The target is a bacterial type II toxin-antitoxin system PemK/MazF family toxin.

Target sequence: MKRGEIYWYTFKAPDKRRPILVLTRNTIIPYLNTVTIAPITTRIRDIPSEVLLTTEDGMYETCVINFDNIQTVSQTKIGKIITRLSPERLDDIRKAISFALELDNNLW

Starting nanobody (VHH), numbered sequentially along the chain: QVQLVESGGGLVQPGGSLRLSCAASGFLFGKYIMNWVRQPPGKGLEWVSGIDPDGSTTTYADSVEGRFTIIRDNDKKMVYLQMTSLKTEDTAVYYCARERFIPEDPDDPPFDVEGQGTQVTVSS

Predicted structure:
């Protein structure tokens, strides 16, 4: 499991399985029981806290990563790998996270 | 765009055989679980069979197990339903269905694309 990989993840009932993007830095993942993730959805709102994914990214169809719903989940509930995002996509992810958490503002 | 087209239905006698075909287009066929569902006269939809993306796992409703075989050809983007030992209760419109990629709500139907269906009539 590495940062920037997309996996199937099953939430608790009644929720169904959904793809998730792993966000936790690689160096700590082997030492944690949990990882930080962003869920992927087909409900596209076209806002800066979303990153559009397509079949060119290795997804089944057009969808988005939703950085307004960052979560920490158990590593034991993470399923099969779907794809790994290319390095070119990681800058888009950084920008969307920074927007969602207002990291570019002088609030911190 | 995303399309499923069923064919191969017809009129057969009890004990007979038919092979249904489903041609898929407009999506990454080899990524999806594919299913057959049917609607008997005056009744709701009932699930018949499913096949995982690589064809390694097949599932069947109890009423058809041992008589029907689901097959896929990812190179040709085709799903088939080989039906044998047909019974009058197998009379229905048969639909090829794509399993939904991401169910967003608990009430989302399990299938998000279906064809127009093909009629199978089993009668003496």
């Amino acid at each position: 499991m590495k940062r920037g990989e997309i996996y199937w993840y099953t939430f608790k009932a009644p929720d169904k399985r959904r793809p998730i993007l792993v966000l936790t830095r690689n160096t700590i993942i082997p030492y944690l029981n949990t990882v930080t993730i962003a869920p992927i959805t087909t409900r596209i709102r076209d806002i800066p806290s979303e990153v559009l994914l397509t079949t060119e990214d290795g997804m089944y169809e057009t969808c988005v990563i939703n950085f307004d719903n960052i979560q920490t989940v158990s590593q034991t509930k993470i399923g099969k790998i779907i794809t790994r995002l290319s390095p070119e996509r990681l800058d888009d992810i950084r920008k969307a996270i920074s927007f969602a958490l207002e990291l570019d503002n002088n609030l911190w | 765009q995303v399309q499923l087209v069923e064919s191969g239905g017809g009129l057969v006698q009890p004990g007979g055989s038919l092979r249904l075909s489903c041609a898929a287009s407009g999506f990454l066929f080899g990524k999806y679980i594919m299913n057959w569902v049917r609607q008997p006269p005056g009744k709701g939809l009932e699930w018949v069979s499913g096949i995982d993306p690589d064809g390694s796992t097949t599932t069947y409703a109890d009423s058809v197990e041992g008589r029907f075989t689901i097959i896929r050809d990812n190179d040709k983007k085709m799903v088939y339903l080989q039906m044998t030992s047909l019974k009058t209760e197998d009379t229905a419109v048969y639909y090829c269905a794509r399993e939904r990629f991401i169910p967003e709500d608990p009430d989302d139907p399990p299938f998000d694309v279906e064809g127009q269906g093909t009629q199978v009539t089993v009668s003496s």

All structures and outcomes described here are computed predictions of the binding interface, not measurements.

## Design 1: P103Q

P103Q replaces a proline in the nanobody's long CDR3 loop, where it rests against target K16. Predicted affinity rises, and this design becomes the current lead.

Q103 still lies against K16, but the contacts around it shift. Binder F101 gains target M59 and binder P106 meets target P14, while binder D105 loses its salt bridge to target R43. Removing a rigid proline may let the loop settle more favorably.

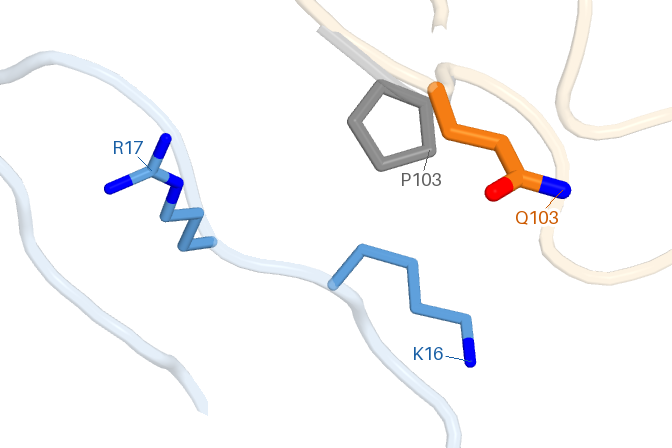
P103Q is shown beside target K16 and R17, with the old side chain gray, the new one orange and target residues blue. These views use one predicted model apiece and draw its polar contacts as dashes; some don't hold up in repeat predictions, and the text doesn't count them.

## Design 2: Y32F/F101L/P106D

Binder Y32, in CDR1, leans on target Y60 and hydrogen-bonds to target E61. In CDR3, F101 sits among target W8, P19, M59, Y60 and E61, and P106 touches target P14. With Y32F/F101L/P106D, the design ranks far worse than the current lead.

No reliable binding arrangement emerges, so there are no new contacts to read. This result alone cannot assign the loss to any one swap.

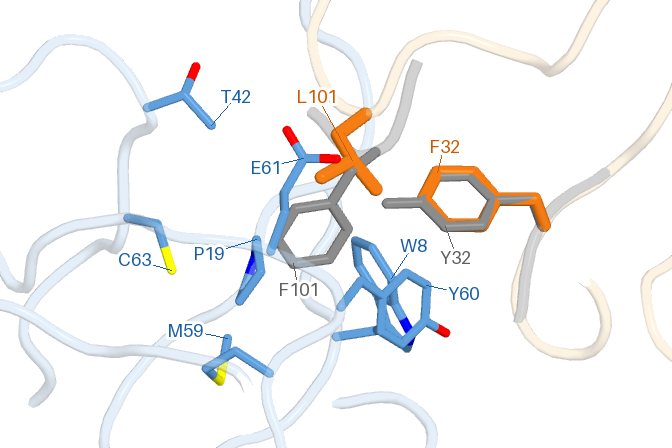
F101L and Y32F are laid onto the earlier design's pose, near target W8, P19, M59, Y60 and E61.

## Design 3: Q103L

Q103L puts a nonpolar side chain in place of the glutamine that lies against target K16. The swap is predicted to be neutral, and the current lead keeps Q103.

Leucine makes the same contact, and binder L28 picks up target Y60. Since polar and nonpolar side chains fare alike, the contact with K16 probably does not depend on glutamine's amide.

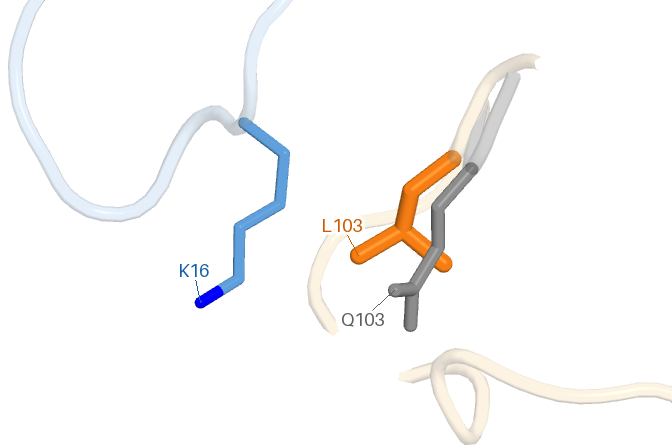
Q103L is shown next to target K16.

## Design 4: Y32F

Y32F removes the hydroxyl from the CDR1 tyrosine, which touches target Y60 and hydrogen-bonds to target E61. The nanobody is predicted to bind more weakly.

The ring stays against Y60, but the hydrogen bond is gone. That loss is the likely cost in this setting, since phenylalanine has no donor to offer the glutamate.

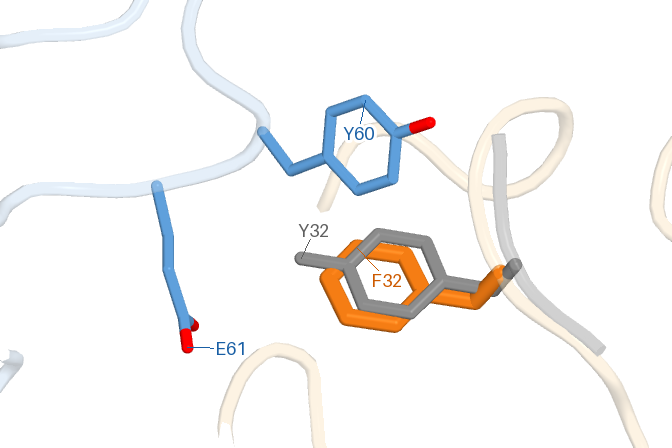
Y32F is shown with target Y60 and E61.

## Design 5: R98Y

Binder R98, at the base of CDR3, forms a salt bridge with target E61, and R98Y exchanges it for an uncharged aromatic residue. Predicted affinity falls sharply.

The nanobody can no longer be placed on the target with confidence. Losing the positive partner for E61 is a plausible cause, though a bulky ring could also disturb the base of the loop.

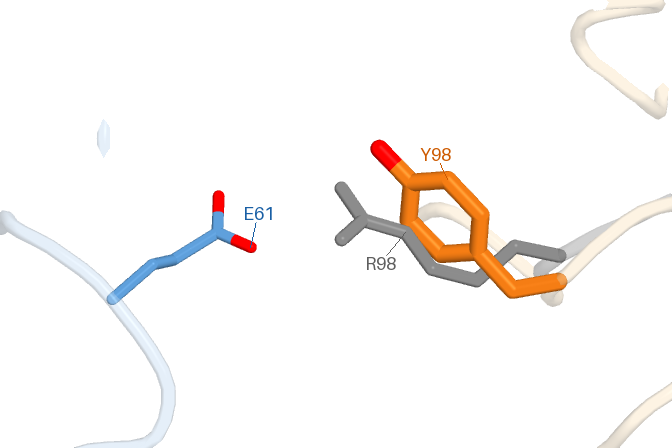
R98Y is laid onto the earlier design's pose beside target E61.

## Design 6: Y32F/F101P/E104D

Y32F/F101P/E104D alters the tyrosine beside target Y60 and E61, the phenylalanine on the patch around target W8 and P19, and a CDR3 glutamate. That residue, E104, forms a salt bridge with target R18, hydrogen-bonds to target T41 and T42, and lies against target T41 and R43. The combination is predicted to be strongly deleterious.

The modelled complex is too uncertain to interpret. Proline removes an aromatic ring and constrains the backbone, while aspartate shortens the acid's reach, but the effects of the three swaps cannot be separated.

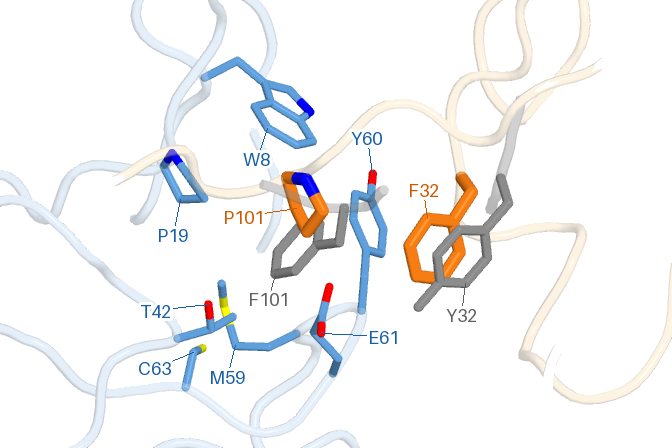
F101P and Y32F are shown near target W8, P19, M59, Y60 and E61.

## Design 7: F101L/Q103D/E104L

F101L/Q103D/E104L lies wholly within CDR3. In the current lead, F101 covers the patch around target W8 and P19, Q103 touches target K16, and E104 bonds with target R18, T41 and T42. The design ranks far worse.

It yields no dependable pose. Leucine at 104 can form neither a salt bridge nor side-chain hydrogen bonds, which may contribute, although the other swaps could matter as much.

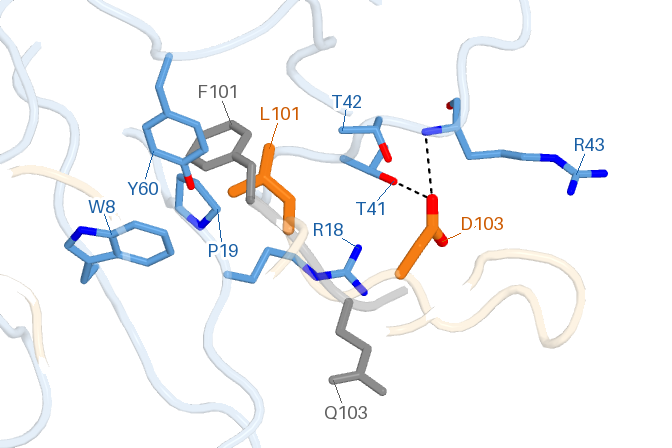
F101L and Q103D are shown with target residues including W8, R18, P19 and Y60.

## Design 8: F101N

F101N places a small polar amide where the binder's phenyl ring meets target W8, P19, M59, Y60 and E61. Binding is predicted to be much weaker.

How this variant would sit on the target is unresolved. As a lone swap, it shows that position 101 matters, probably because this largely nonpolar patch favors a broad hydrophobic partner.

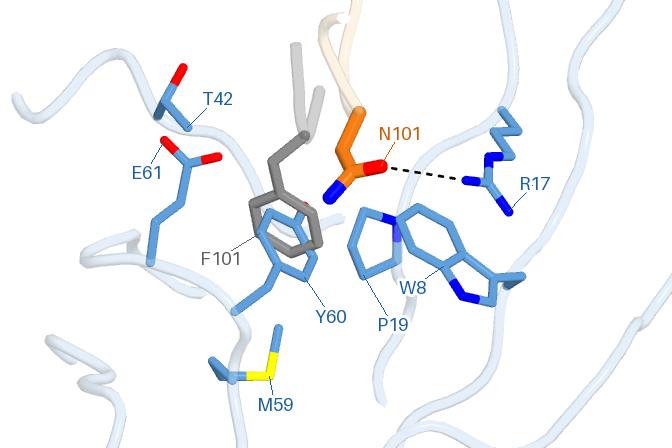
F101N is shown among target W8, P19, M59, Y60 and E61.

## Design 9: K31V

In CDR1, K31 lies along target Y60, and K31V replaces it with a short, branched side chain. Predicted affinity falls.

Valine still touches Y60, so the contacts do not explain the loss. Lysine's longer, flexible chain or its charge may suit the site better.

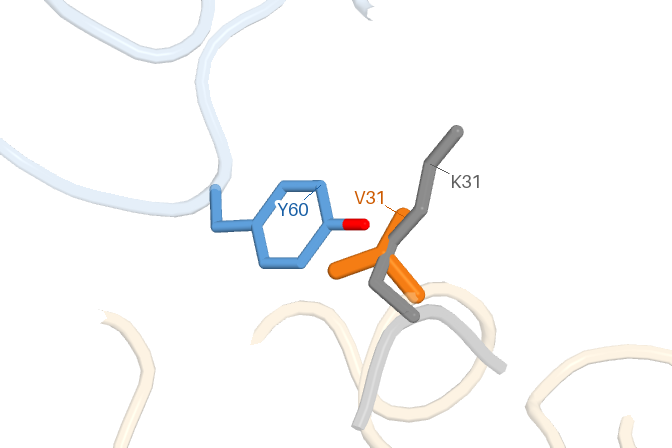
K31V is shown against target Y60.

## Design 10: I102T

I102T changes the CDR3 isoleucine nestled among target R18, P19, I40, T41 and T42. This design ranks far below the current lead.

No trustworthy complex is predicted. Threonine branches like isoleucine but is smaller and polar, so it probably fills the site less well and brings a hydroxyl that is costly to bury.

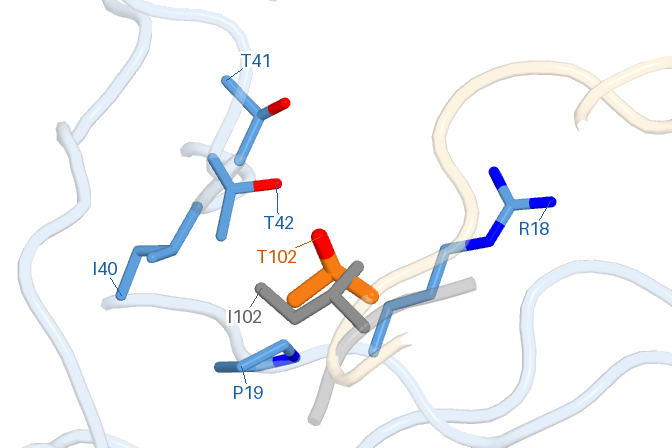
I102T is shown with target R18, P19, I40, T41 and T42.

## Design 11: E104Q

E104Q keeps the size of binder E104 but removes its charge. The glutamate pairs with target R18, hydrogen-bonds to target T41 and T42, including the T42 backbone, and touches target R43. Predicted affinity drops steeply.

Q104 hydrogen-bonds to T41, T42 and R43 and has a backbone hydrogen bond with R18, but the salt bridge is lost. Elsewhere, binder D108 pairs with target R43, and binder P106 leaves target P14. Hydrogen bonds apparently cannot replace a negative charge at this spot beside the target's arginines.

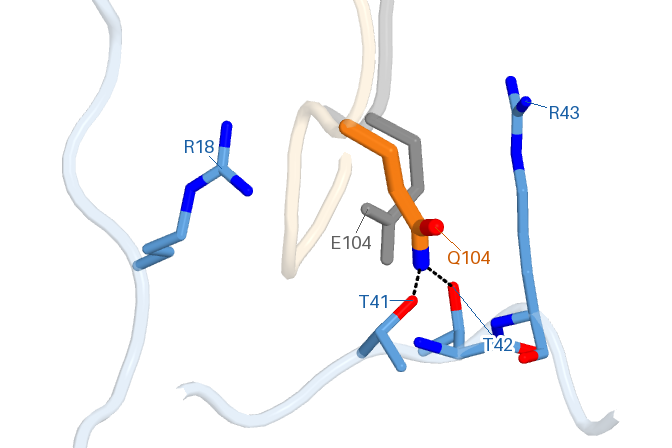
E104Q is shown with target R18, T41, T42 and R43.

## Design 12: L28N/E104L/D105S

Binder L28 in CDR1 touches target T55, E104 engages target R18 and T41 through R43, and D105 only grazes target R43. Together, L28N/E104L/D105S is predicted to be highly deleterious.

The nanobody's placement becomes uncertain. Design 11 makes the lost charge at 104 a likely contributor, but the other two swaps are not judged on their own.

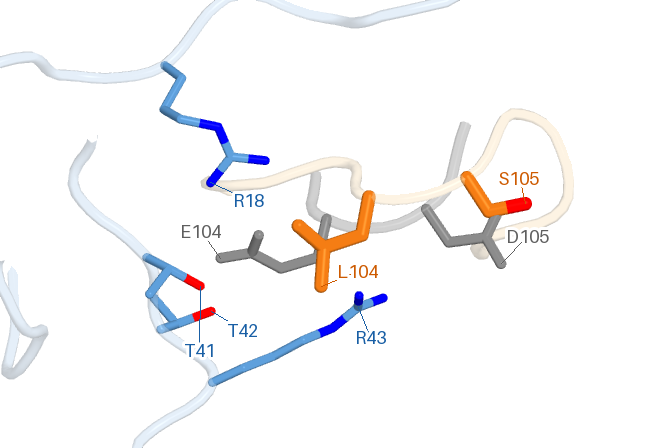
E104L and D105S are laid onto the earlier design's pose, near target R18, T41, T42 and R43.

## Design 13: F101L

F101L keeps a hydrophobic side chain at the position facing target W8, P19, M59, Y60 and E61, but gives up the ring. The nanobody is predicted to bind far more weakly.

No convincing pose is found. With both leucine and asparagine faring badly, the patch seems to need phenylalanine's size or flat aromatic face as well as its nonpolar character. This swap could by itself account for the outcomes of designs 2 and 7.

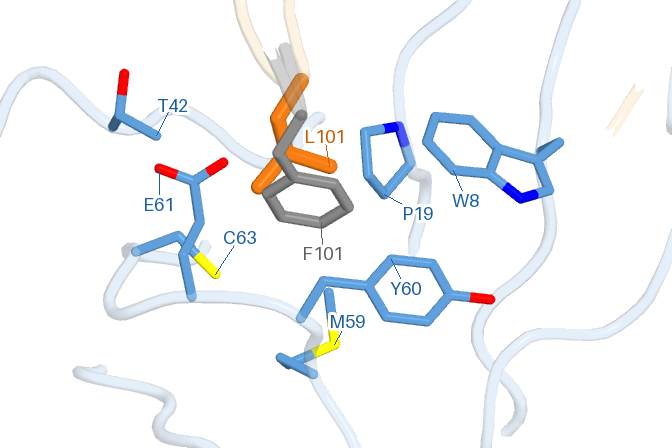
F101L is shown among target W8, P19, M59, Y60 and E61.

## Design 14: D108E

D108E lengthens an acidic CDR3 side chain that makes no consistent contact with the target. Predicted affinity rises, and the current lead now carries P103Q/D108E.

E108 has no stable target partner either, although binder L28 gains a contact with target Y60. That contact also appears in the neutral design 3, so it is a weak explanation. An indirect effect on loop shape or long-range electrostatics is possible.

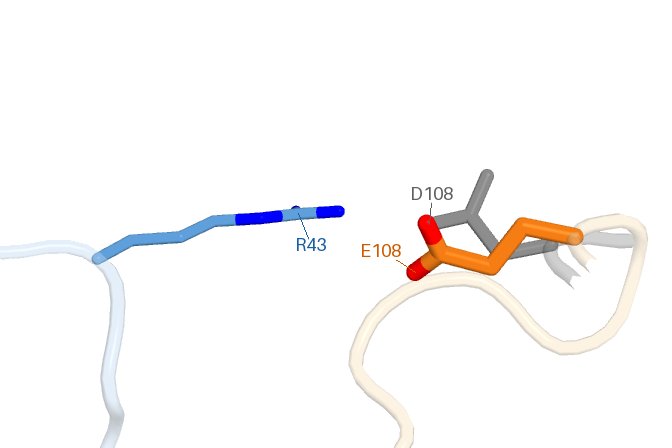
D108E is shown with target R43.

## Design 15: P106E

P106E replaces the CDR3 proline resting on target P14 with a flexible acid. The design ranks worse than the current lead.

E106 forms a salt bridge with target K12, and binder Q103 trades its packing against target K16 for a hydrogen bond. Meanwhile, binder I102 loses target T42, and binder Y32 loses a hydrogen bond to the backbone of target Y60. Proline may hold the loop in a shape worth more than the new charge pair.

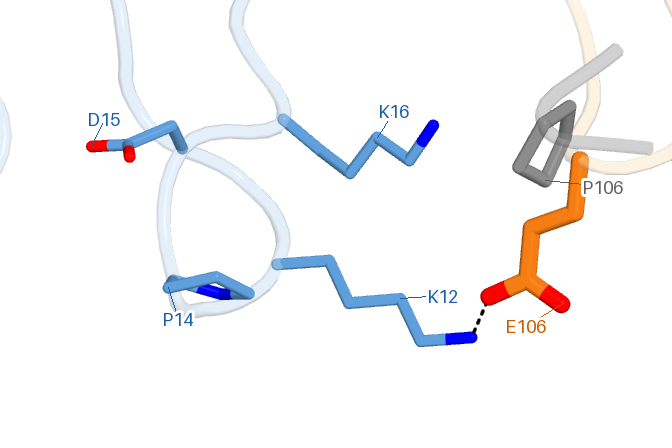
P106E is shown near target K12, P14, D15 and K16.

## Design 16: E104D/P106E/P109L

E104D/P106E/P109L changes three CDR3 residues: E104 bonds with target R18, T41 and T42, P106 touches target P14, and P109 has no lasting target contact. Predicted affinity falls by a wide margin.

D104 keeps the salt bridge and hydrogen bonds to both threonines, but not the bond to the T42 backbone. Neither E106 nor L109 finds a steady partner, while binder I102 loses target R18 and binder Q103 loses target K16. The shorter acid may pull the loop out of position, though P106E is already unfavorable alone and the shares are unknown.

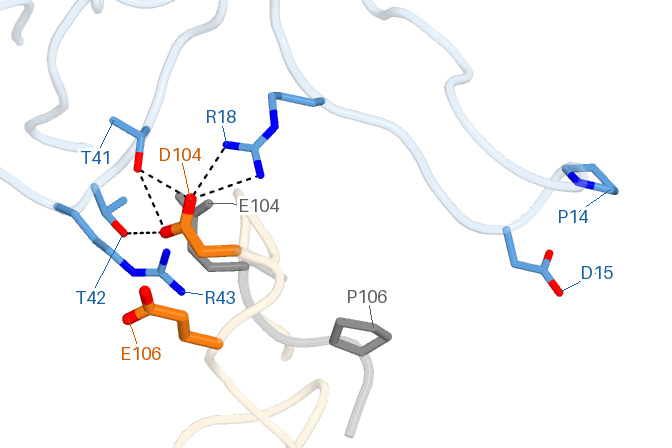
E104D and P106E are shown with target P14, R18, T41, T42 and R43.

## Design 17: Y32F/I33T/P109L

Binder Y32 lies against target Y60 and hydrogen-bonds to its backbone and to target E61. Neither I33 in CDR1 nor P109 in CDR3 touches the target consistently. With Y32F/I33T/P109L, the nanobody is predicted to bind more tightly and becomes the current lead.

F32 keeps only the ring contact with Y60, and T33 and L109 make no steady target contacts, so the interface offers no direct explanation. Y32F alone is unfavorable in design 4, which suggests that I33T, P109L or the inherited D108E offsets its cost, perhaps through loop shape. No single swap can take the credit.

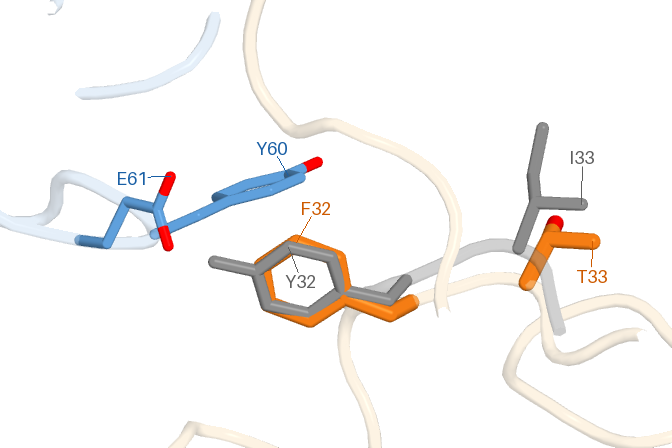
Y32F and I33T are shown with target Y60 and E61.

## The best design

Design 17 is the best overall and ranks far better than the starting nanobody. It carries Y32F/I33T/P103Q/D108E/P109L, and its interface is predicted with confidence.

Final sequence: QVQLVESGGGLVQPGGSLRLSCAASGFLFGKFTMNWVRQPPGKGLEWVSGIDPDGSTTTYADSVEGRFTIIRDNDKKMVYLQMTSLKTEDTAVYYCARERFIQEDPDELPFDVEGQGTQVTVSS

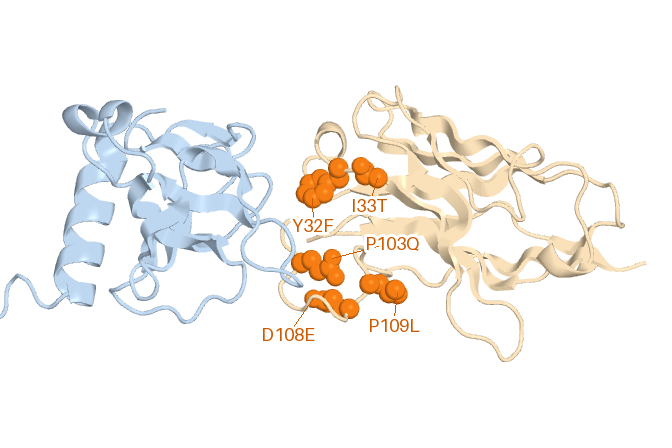
The whole final complex is shown with the target pale blue, the binder pale orange and the side chains that differ from the start as orange spheres.

## What this target wants from a binder

The predictions favor an interface carried by binder positions 98, 101, 102 and 104. They favor arginine at 98 to pair with target E61, and phenylalanine at 101 to cover target W8, P19, M59 and Y60. Position 102 suits a hydrophobic isoleucine beside target P19 and I40, and 104 suits a charged glutamate reaching target R18, T41 and T42.

Around this core, binder L28, K31 and an aromatic residue at 32 gather on target Y60, with lysine preferred over valine at 31. Proline is preferred over glutamate at 106, against target P14. The predicted gains come from outside the core: glutamine in place of proline at 103, where leucine does about as well, glutamate at 108, and Y32F/I33T/P109L as a set.

The predictions argue against even mild-looking core swaps such as F101L, I102T and E104Q, and against making Y32F alone. They also caution against judging a swap by one new bond, since an added salt bridge can accompany a poorer fit elsewhere.